Scientist: What is the target?

Colleague: A Fusarium protein with a glycan-binding Y3-like domain. The site is mostly helical, bordered by a strand and loops.

Scientist: Here is the target sequence: MKLTSFLITIGASSAAAFPNTLHKRDCHESGVTWGAEKFLALQTAQEYCDGKINRPFTTAGQYINKCVNLSSNKKMDFFLRYDSEIPADGPPHAVEKNLCTEYFHREINGCDHGGRSSYPATEGAGALTFSADPNEGNCA

And our starting minibinder: QGKSPFGDYTPEELEERNRRFFEQLKQRYEEIMASPEASEERKREREETFRAQKEAFEEFLRSQQQ

Predicted complex (target, then binder):
């Protein structure tokens, strides 16, 4: 019976496992790291969530890609996709800016080489996929 | 060519901007932790996030002292 008491290594019981989590974080395991530019990446994510990247979505699966240079030889590629259904005759759905920032910050802080995570709908936001990756070079 | 938004700052200007940003992060953390409306899950996740943000800021400061 896998549903029982093996809490810690399985991500805890049903109370701690949060059954509405659809995907685990998928960190890249090699390549460029955030390094000393990590805090700049955090600042960049906030600035873009505050106005430049956070746009209303009109259908499930729509996404935004952006690239930002962090230094002369390191860039950040990031991605946001809206994963919940949106009625065709309903209003567009936007991601609240503080939630947008929080989820990008989780990718940056949780994955030294960058990563991608899916989040179930919570607190007035639909399901979302976030990715943030440090890469060598400059944005095109 | 691709231009970094941070490349035109002096080290002192960049540090001041990043200190202001860190203070904003700390204020947001304190507001969430003090909120009676925030769930325990949200508070736990925010604490983890802020710890990581603080570590990143401290690494930035170390990199500026070299």
């Amino acid at each position: 019976m896998k549903l029982t008491s093996f809490l810690i290594t399985i991500g805890a019981s049903s109370a701690a496992a949060f059954p509405n989590t659809l995907h685990k974080r998928d960190c890249h395991e090699s390549g460029v790291t955030w390094g000393a530019e990590k805090f700049l990446a955090l600042q960049t994510a906030q600035e873009y969530c505050d106005g430049k990247i956070n746009r209303p979505f009109t259908t499930a699966g729509q996404y935004i890609n952006k690239c930002v240079n962090l230094s002369s030889n390191k860039k950040m590629d990031f991605f946001l996709r809206y994963d919940s259904e949106i009625p065709a005759d309903g209003p567009p759905h936007a991601v609240e800016k503080n939630l947008c920032t929080e989820y990008f910050h989780r990718e940056i802080n949780g994955c030294d080489h960058g990563g991608r995570s899916s989040y179930p709908a919570t607190e007035g936001a639909g399901a979302l996929t976030f990715s943030a990756d440090p890469n060598e070079g400059n944005c095109a | 060519q691709g231009k970094s938004p941070f490349g035109d700052y002096t080290p002192e200007e960049l540090e001041e901007r990043n200190r202001r940003f860190f203070e904003q992060l700390k204020q947001r953390y304190e507001e969430i932790m003090a909120s009676p409306e925030a769930s325990e899950e949200r508070k736990r996740e925010r604490e983890e996030t802020f710890r990581a943000q603080k570590e990143a800021f401290e690494e930035f400061l170390r990199s500026q002292q070299q």

Colleague: The binder lays two helices and an N-terminal loop against the target, around its Phe39. These structures are computed, so every effect on binding is a prediction, not a measurement.

Scientist: What do S4A, F6M and A56L do together? Binder Ser4 hydrogen-bonds to target Leu70's backbone, Phe6 rests on target Leu40 and Gln43, and Ala56 on target Lys38 and Phe39.

Colleague: They are predicted to diminish binding, and the pose becomes uncertain. Losing a hydroxyl, losing a ring or crowding position 56 could each be responsible.

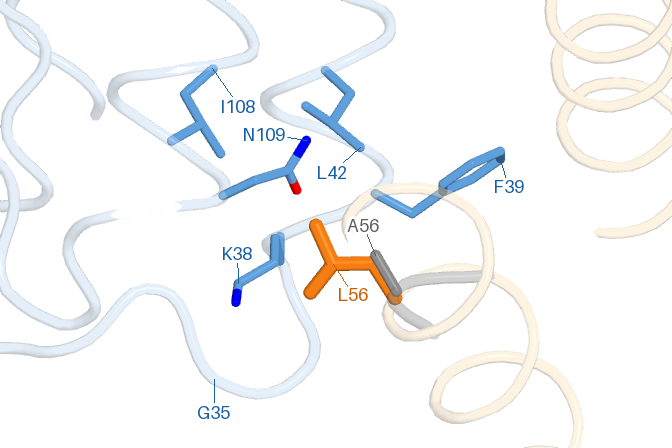
A56L overlaid on the earlier pose near target Lys38 and Phe39, with the old side chain gray, the new orange and the target blue. The close-ups each come from a single predicted structure, whose polar contacts are dashed; only those that persist from model to model count as bonds in the text.

Scientist: And R17Y? Binder Arg17 grazes target Gln43 and Glu47.

Colleague: That variant is less likely to bind, by the model, and has no reliable placement. A positive charge near Glu47 may help.

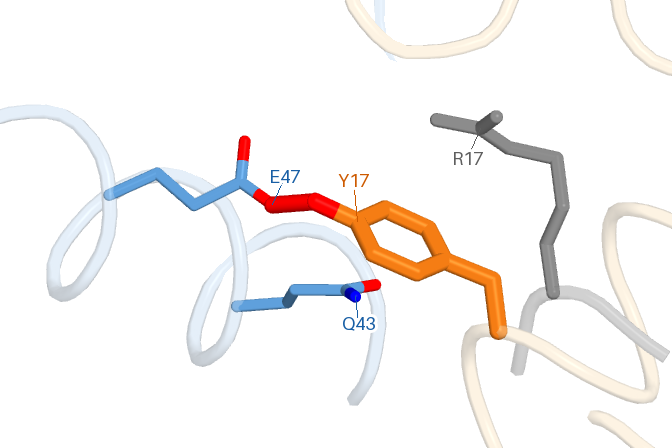
R17Y beside target Gln43 and Glu47.

Scientist: What about R28Y, E41Q and A52L? Binder Arg28 brushes target Asn98, Glu41 has no steady partner, and Ala52 sits against target Asn109.

Colleague: The combination is predicted to diminish binding. Without a trustworthy pose, no one edit can be blamed.

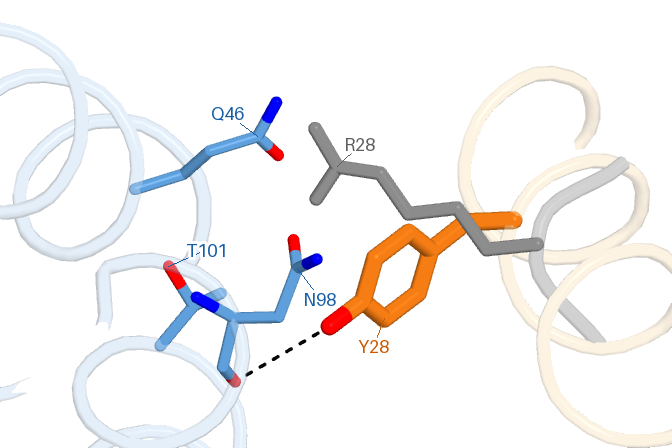
R28Y near target Gln46, Asn98 and Thr101.

Scientist: In E45Q, binder Glu45 starts out salt-bridged to target Arg106 but close to target Glu102.

Colleague: Predicted binding is about the same. Gln45 only skims target Asn20, so perhaps losing an attraction and a repulsion evens out. The parent sequence stays.

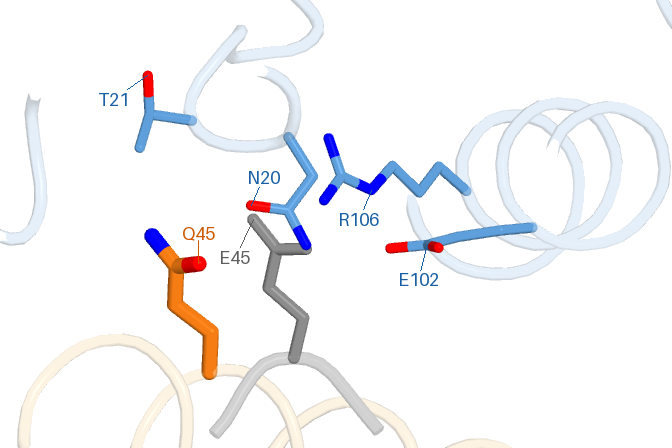
E45Q with target Asn20, Glu102 and Arg106.

Scientist: How about L14M, S39D and R42K? Binder Leu14 grazes target Leu40, Ser39 lacks a stable contact, and Arg42 forms a salt bridge with target Glu102.

Colleague: By the model, this design is less likely to bind. Its pose is unresolved, leaving the cause unclear.

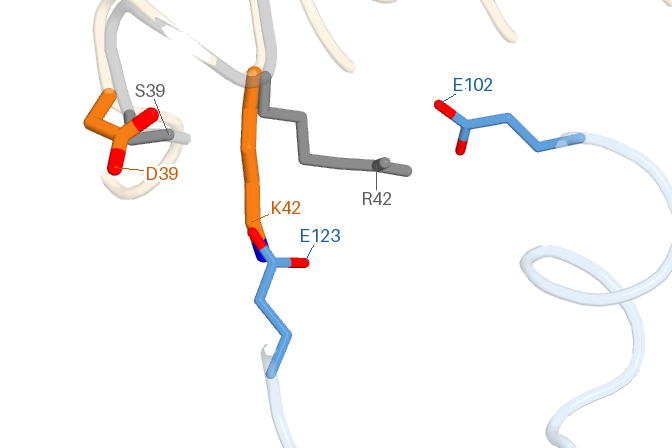
R42K and S39D overlaid on the earlier pose, with target Glu102 and Glu123.

Scientist: And F6L alone, changing the ring that lies on target Leu40 and Gln43?

Colleague: It is predicted to diminish binding, with no convincing pose. Leucine is hydrophobic too, so the ring's size or flatness probably matters.

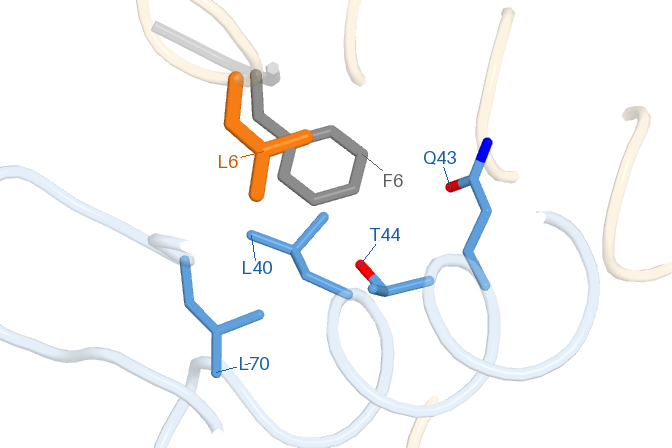
F6L overlaid on the earlier pose, near target Leu40, Gln43 and Leu70.

Scientist: What of F22Q, S39K and A56L? Binder Phe22 and Ala56 both touch target Phe39, while Ser39 has no lasting contact.

Colleague: The result is less likely to bind, by the model, and cannot be placed confidently. Disturbed packing around Phe39 is plausible, though these edits aren't separated.

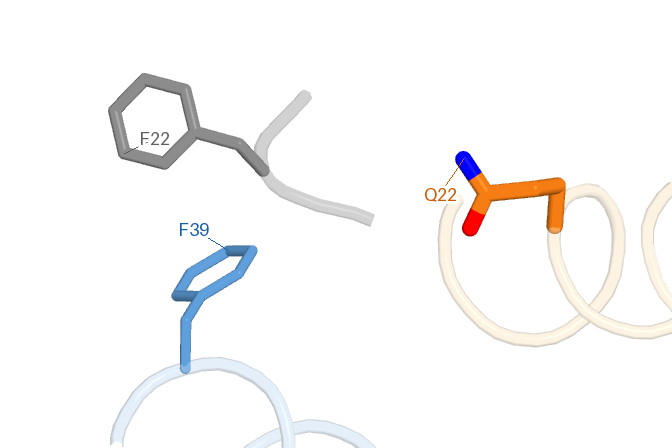
F22Q overlaid on the earlier pose, beside target Phe39.

Scientist: Binder Phe21 spans target Phe39, Leu42, Gln43 and Gln46. What does F21M do?

Colleague: The edit is predicted to diminish binding, and the pose turns doubtful. A flexible chain may cover that patch less well than a broad ring.

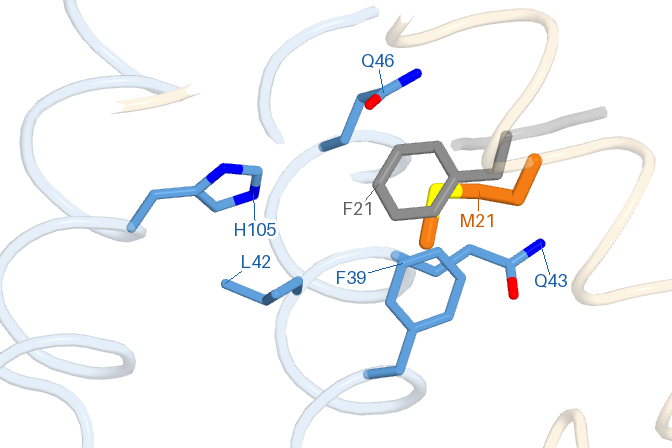
F21M among target Phe39, Leu42, Gln43 and Gln46.

Scientist: And L25E, where binder Leu25 leans on target Phe39?

Colleague: That makes the design less likely to bind, by the model. No dependable pose emerges; burying a charge against an aromatic ring is presumably costly.

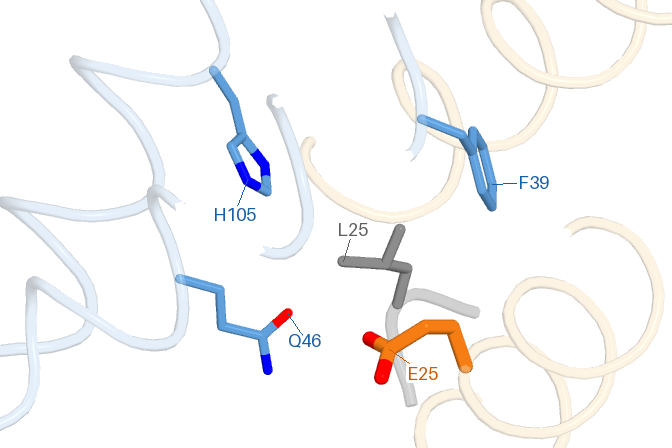
L25E near target Phe39, Gln46 and His105.

Scientist: What about F21H, putting a different ring on the patch between target Phe39 and Gln46?

Colleague: It is predicted to diminish binding and leaves the placement uncertain. Histidine is smaller and more polar, so a ring alone seems insufficient.

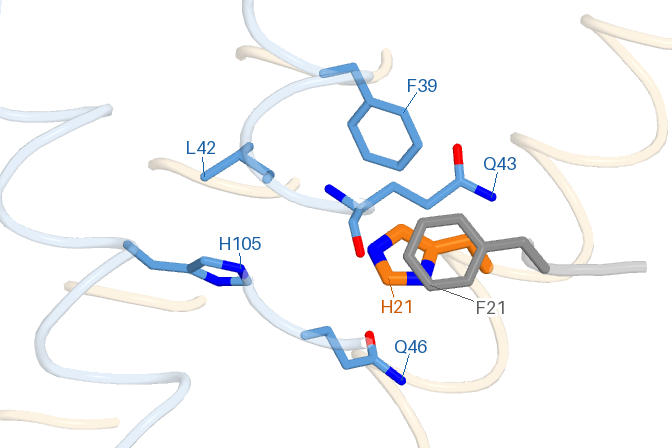
F21H among target Phe39, Leu42, Gln43 and Gln46.

Scientist: R42N changes the binder arginine paired with target Glu102. What follows?

Colleague: Predicted binding hardly moves. Asn42 just brushes target Phe18, suggesting the salt bridge is dispensable. The parent sequence is still the starting one.

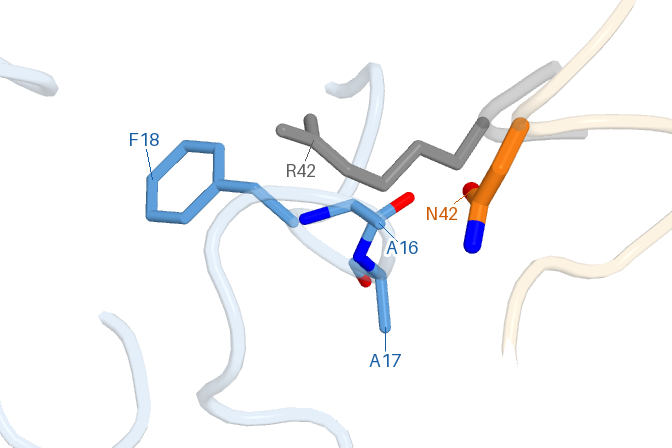
R42N near target Ala17 and Phe18, with the old binder overlaid on the new pose.

Scientist: And N18S? Binder Asn18 lies against target Phe39.

Colleague: This design is far more likely to bind, by the model, and becomes the parent sequence. Ser18 keeps that contact and hydrogen-bonds to target Gln43, while binder Phe60 now reaches Phe39. The smaller side chain may let the helices settle more snugly.

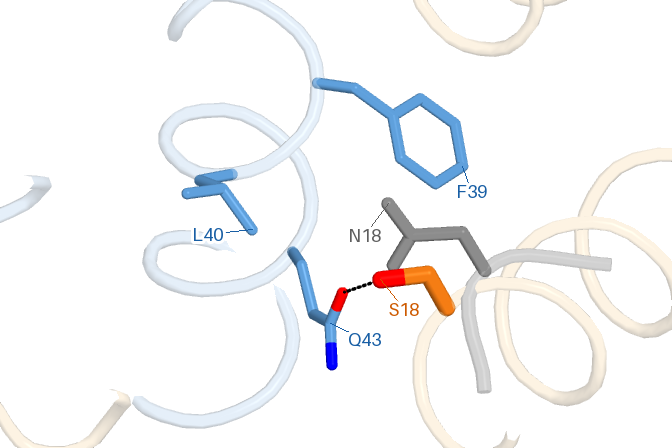
N18S beside target Phe39, Leu40 and Gln43.

Scientist: On that parent sequence, what does L25A do to the leucine touching target Phe39?

Colleague: It is predicted to diminish binding sharply. Ala25 makes no steady contact, and binder Gln53 loses its hydrogen bond to target His105. Alanine probably leaves a gap that loosens its neighbors.

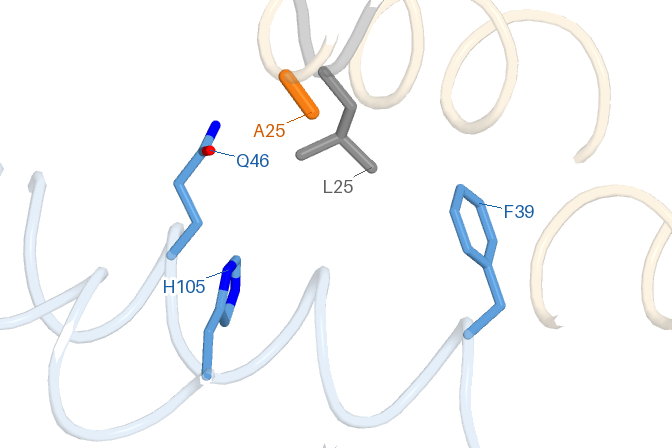
L25A near target Phe39, Gln46 and His105.

Scientist: And Q53N, shortening the binder glutamine that hydrogen-bonds to target His105?

Colleague: The edit is predicted to boost binding and is carried forward. Asn53 bonds to both His105 and target Asn109, so the shorter amide appears better positioned. Binder Arg28 also gains a salt bridge with target Asp50, although Arg42 loses its bridge to target Glu102.

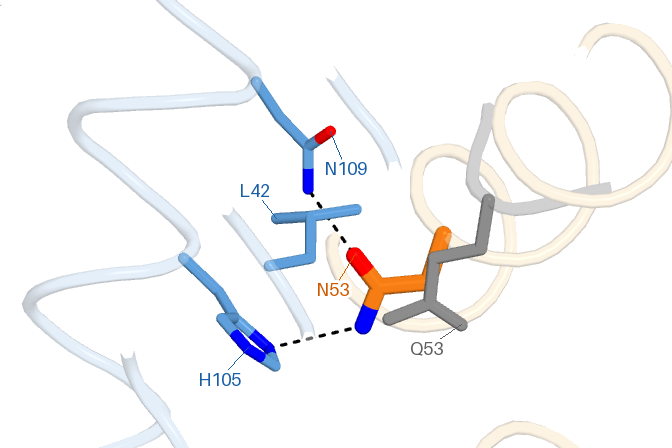
Q53N with target Leu42, His105 and Asn109.

Scientist: How does F21E fare? Binder Phe21 still covers target Phe39, Leu42, Gln43 and Gln46.

Colleague: By the model, it is less likely to bind than the parent sequence. Glu21 touches Gln43 and hydrogen-bonds to Gln46, but gives up Phe39 and Leu42, and the bridge to target Asp50 goes. As with methionine and histidine, phenylalanine's broad nonpolar face seems to be missed.

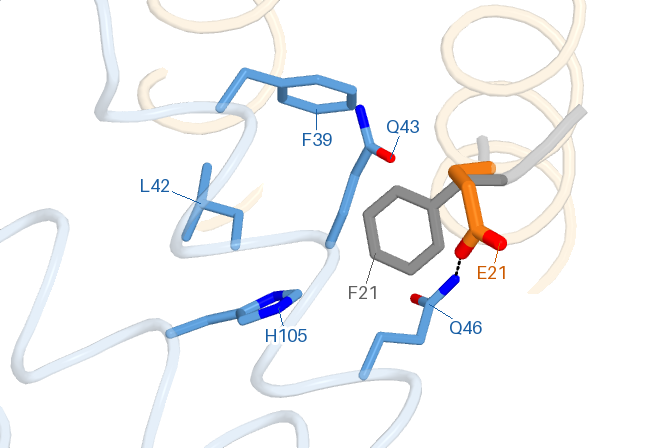
F21E among target Phe39, Leu42, Gln43 and Gln46.

Scientist: What about Q1E, R17Q and R28Y? Binder Gln1 grazes target Cys139, and Arg17 now pairs with target Glu47. Arg28 pairs with target Asp50 and touches target Gln46 and Asn98.

Colleague: Together they are predicted to diminish binding greatly. Glu1 has no steady partner, Gln17 hydrogen-bonds to target Gln43, and Tyr28 rests on Asn98. Both salt bridges vanish, as does binder Gln24's hydrogen bond to Gln46. The lost charge pairing is a likely cause, but the edits' shares are unknown.

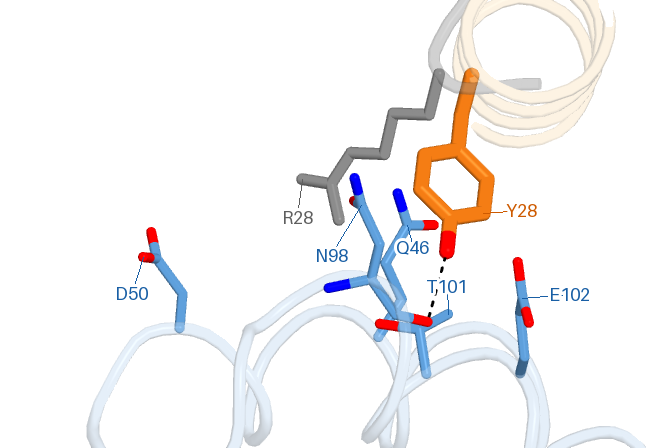
R28Y near target Gln46, Asp50 and Asn98.

Scientist: And K3L, L25F and R42H? Binder Lys3 skims target Asn69, Leu25 now only brushes target Phe39, Gln46 and His105, and Arg42 has no stable contact.

Colleague: This variant is more likely to bind, by the model, and replaces the parent sequence. The pose shifts, and Phe25 packs against target Phe39, Leu42, Gln46 and His105. His42 meets target Phe18 and hydrogen-bonds to target Glu102, while Leu3 still only skims Asn69. Fuller packing may outweigh the loss of binder Arg28's bridge to target Asp50, though no edit can be credited alone.

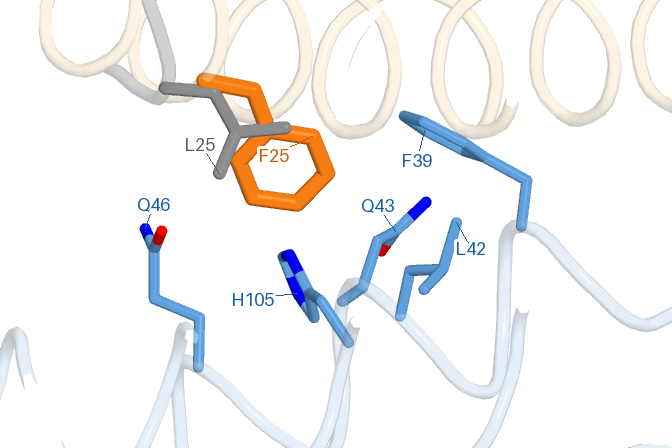
L25F among target Phe39, Leu42, Gln46 and His105.

Scientist: Which design is best overall?

Colleague: That one, carrying K3L, N18S, L25F, R42H and Q53N. By the model it is far more likely to bind than the start, with a confidently predicted interface.

Its sequence is: QGLSPFGDYTPEELEERSRRFFEQFKQRYEEIMASPEASEEHKREREETFRANKEAFEEFLRSQQQ

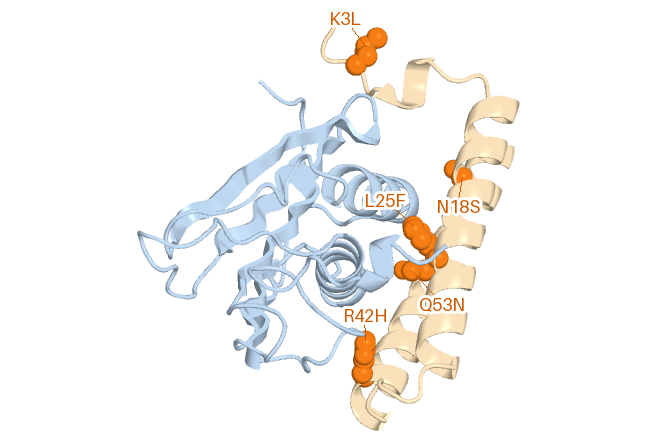
The final complex, with the target pale blue, the binder pale orange and the changed side chains as orange spheres.

Scientist: So what does this target want from a binder?

Colleague: The predictions favor nonpolar cover over target Phe39, Leu40 and Leu42, supplied by binder phenylalanines at 6, 21, 22, 25, 57 and 60. Single edits support keeping the rings at 6 and 21 and hydrophobic bulk at 25.

Around that core, they favor short polar side chains: binder Ser18 for target Gln43, and Asn53 for target His105 and Asn109. Binder Arg17 near target Glu47 looks worth keeping, whereas the starting salt bridges at binder positions 42 and 45 seem optional.

They disfavor leucine at binder position 6, replacing Phe21, and an acid or a gap at 25. Leucine at 56 is also suspect, though it appears only alongside other edits.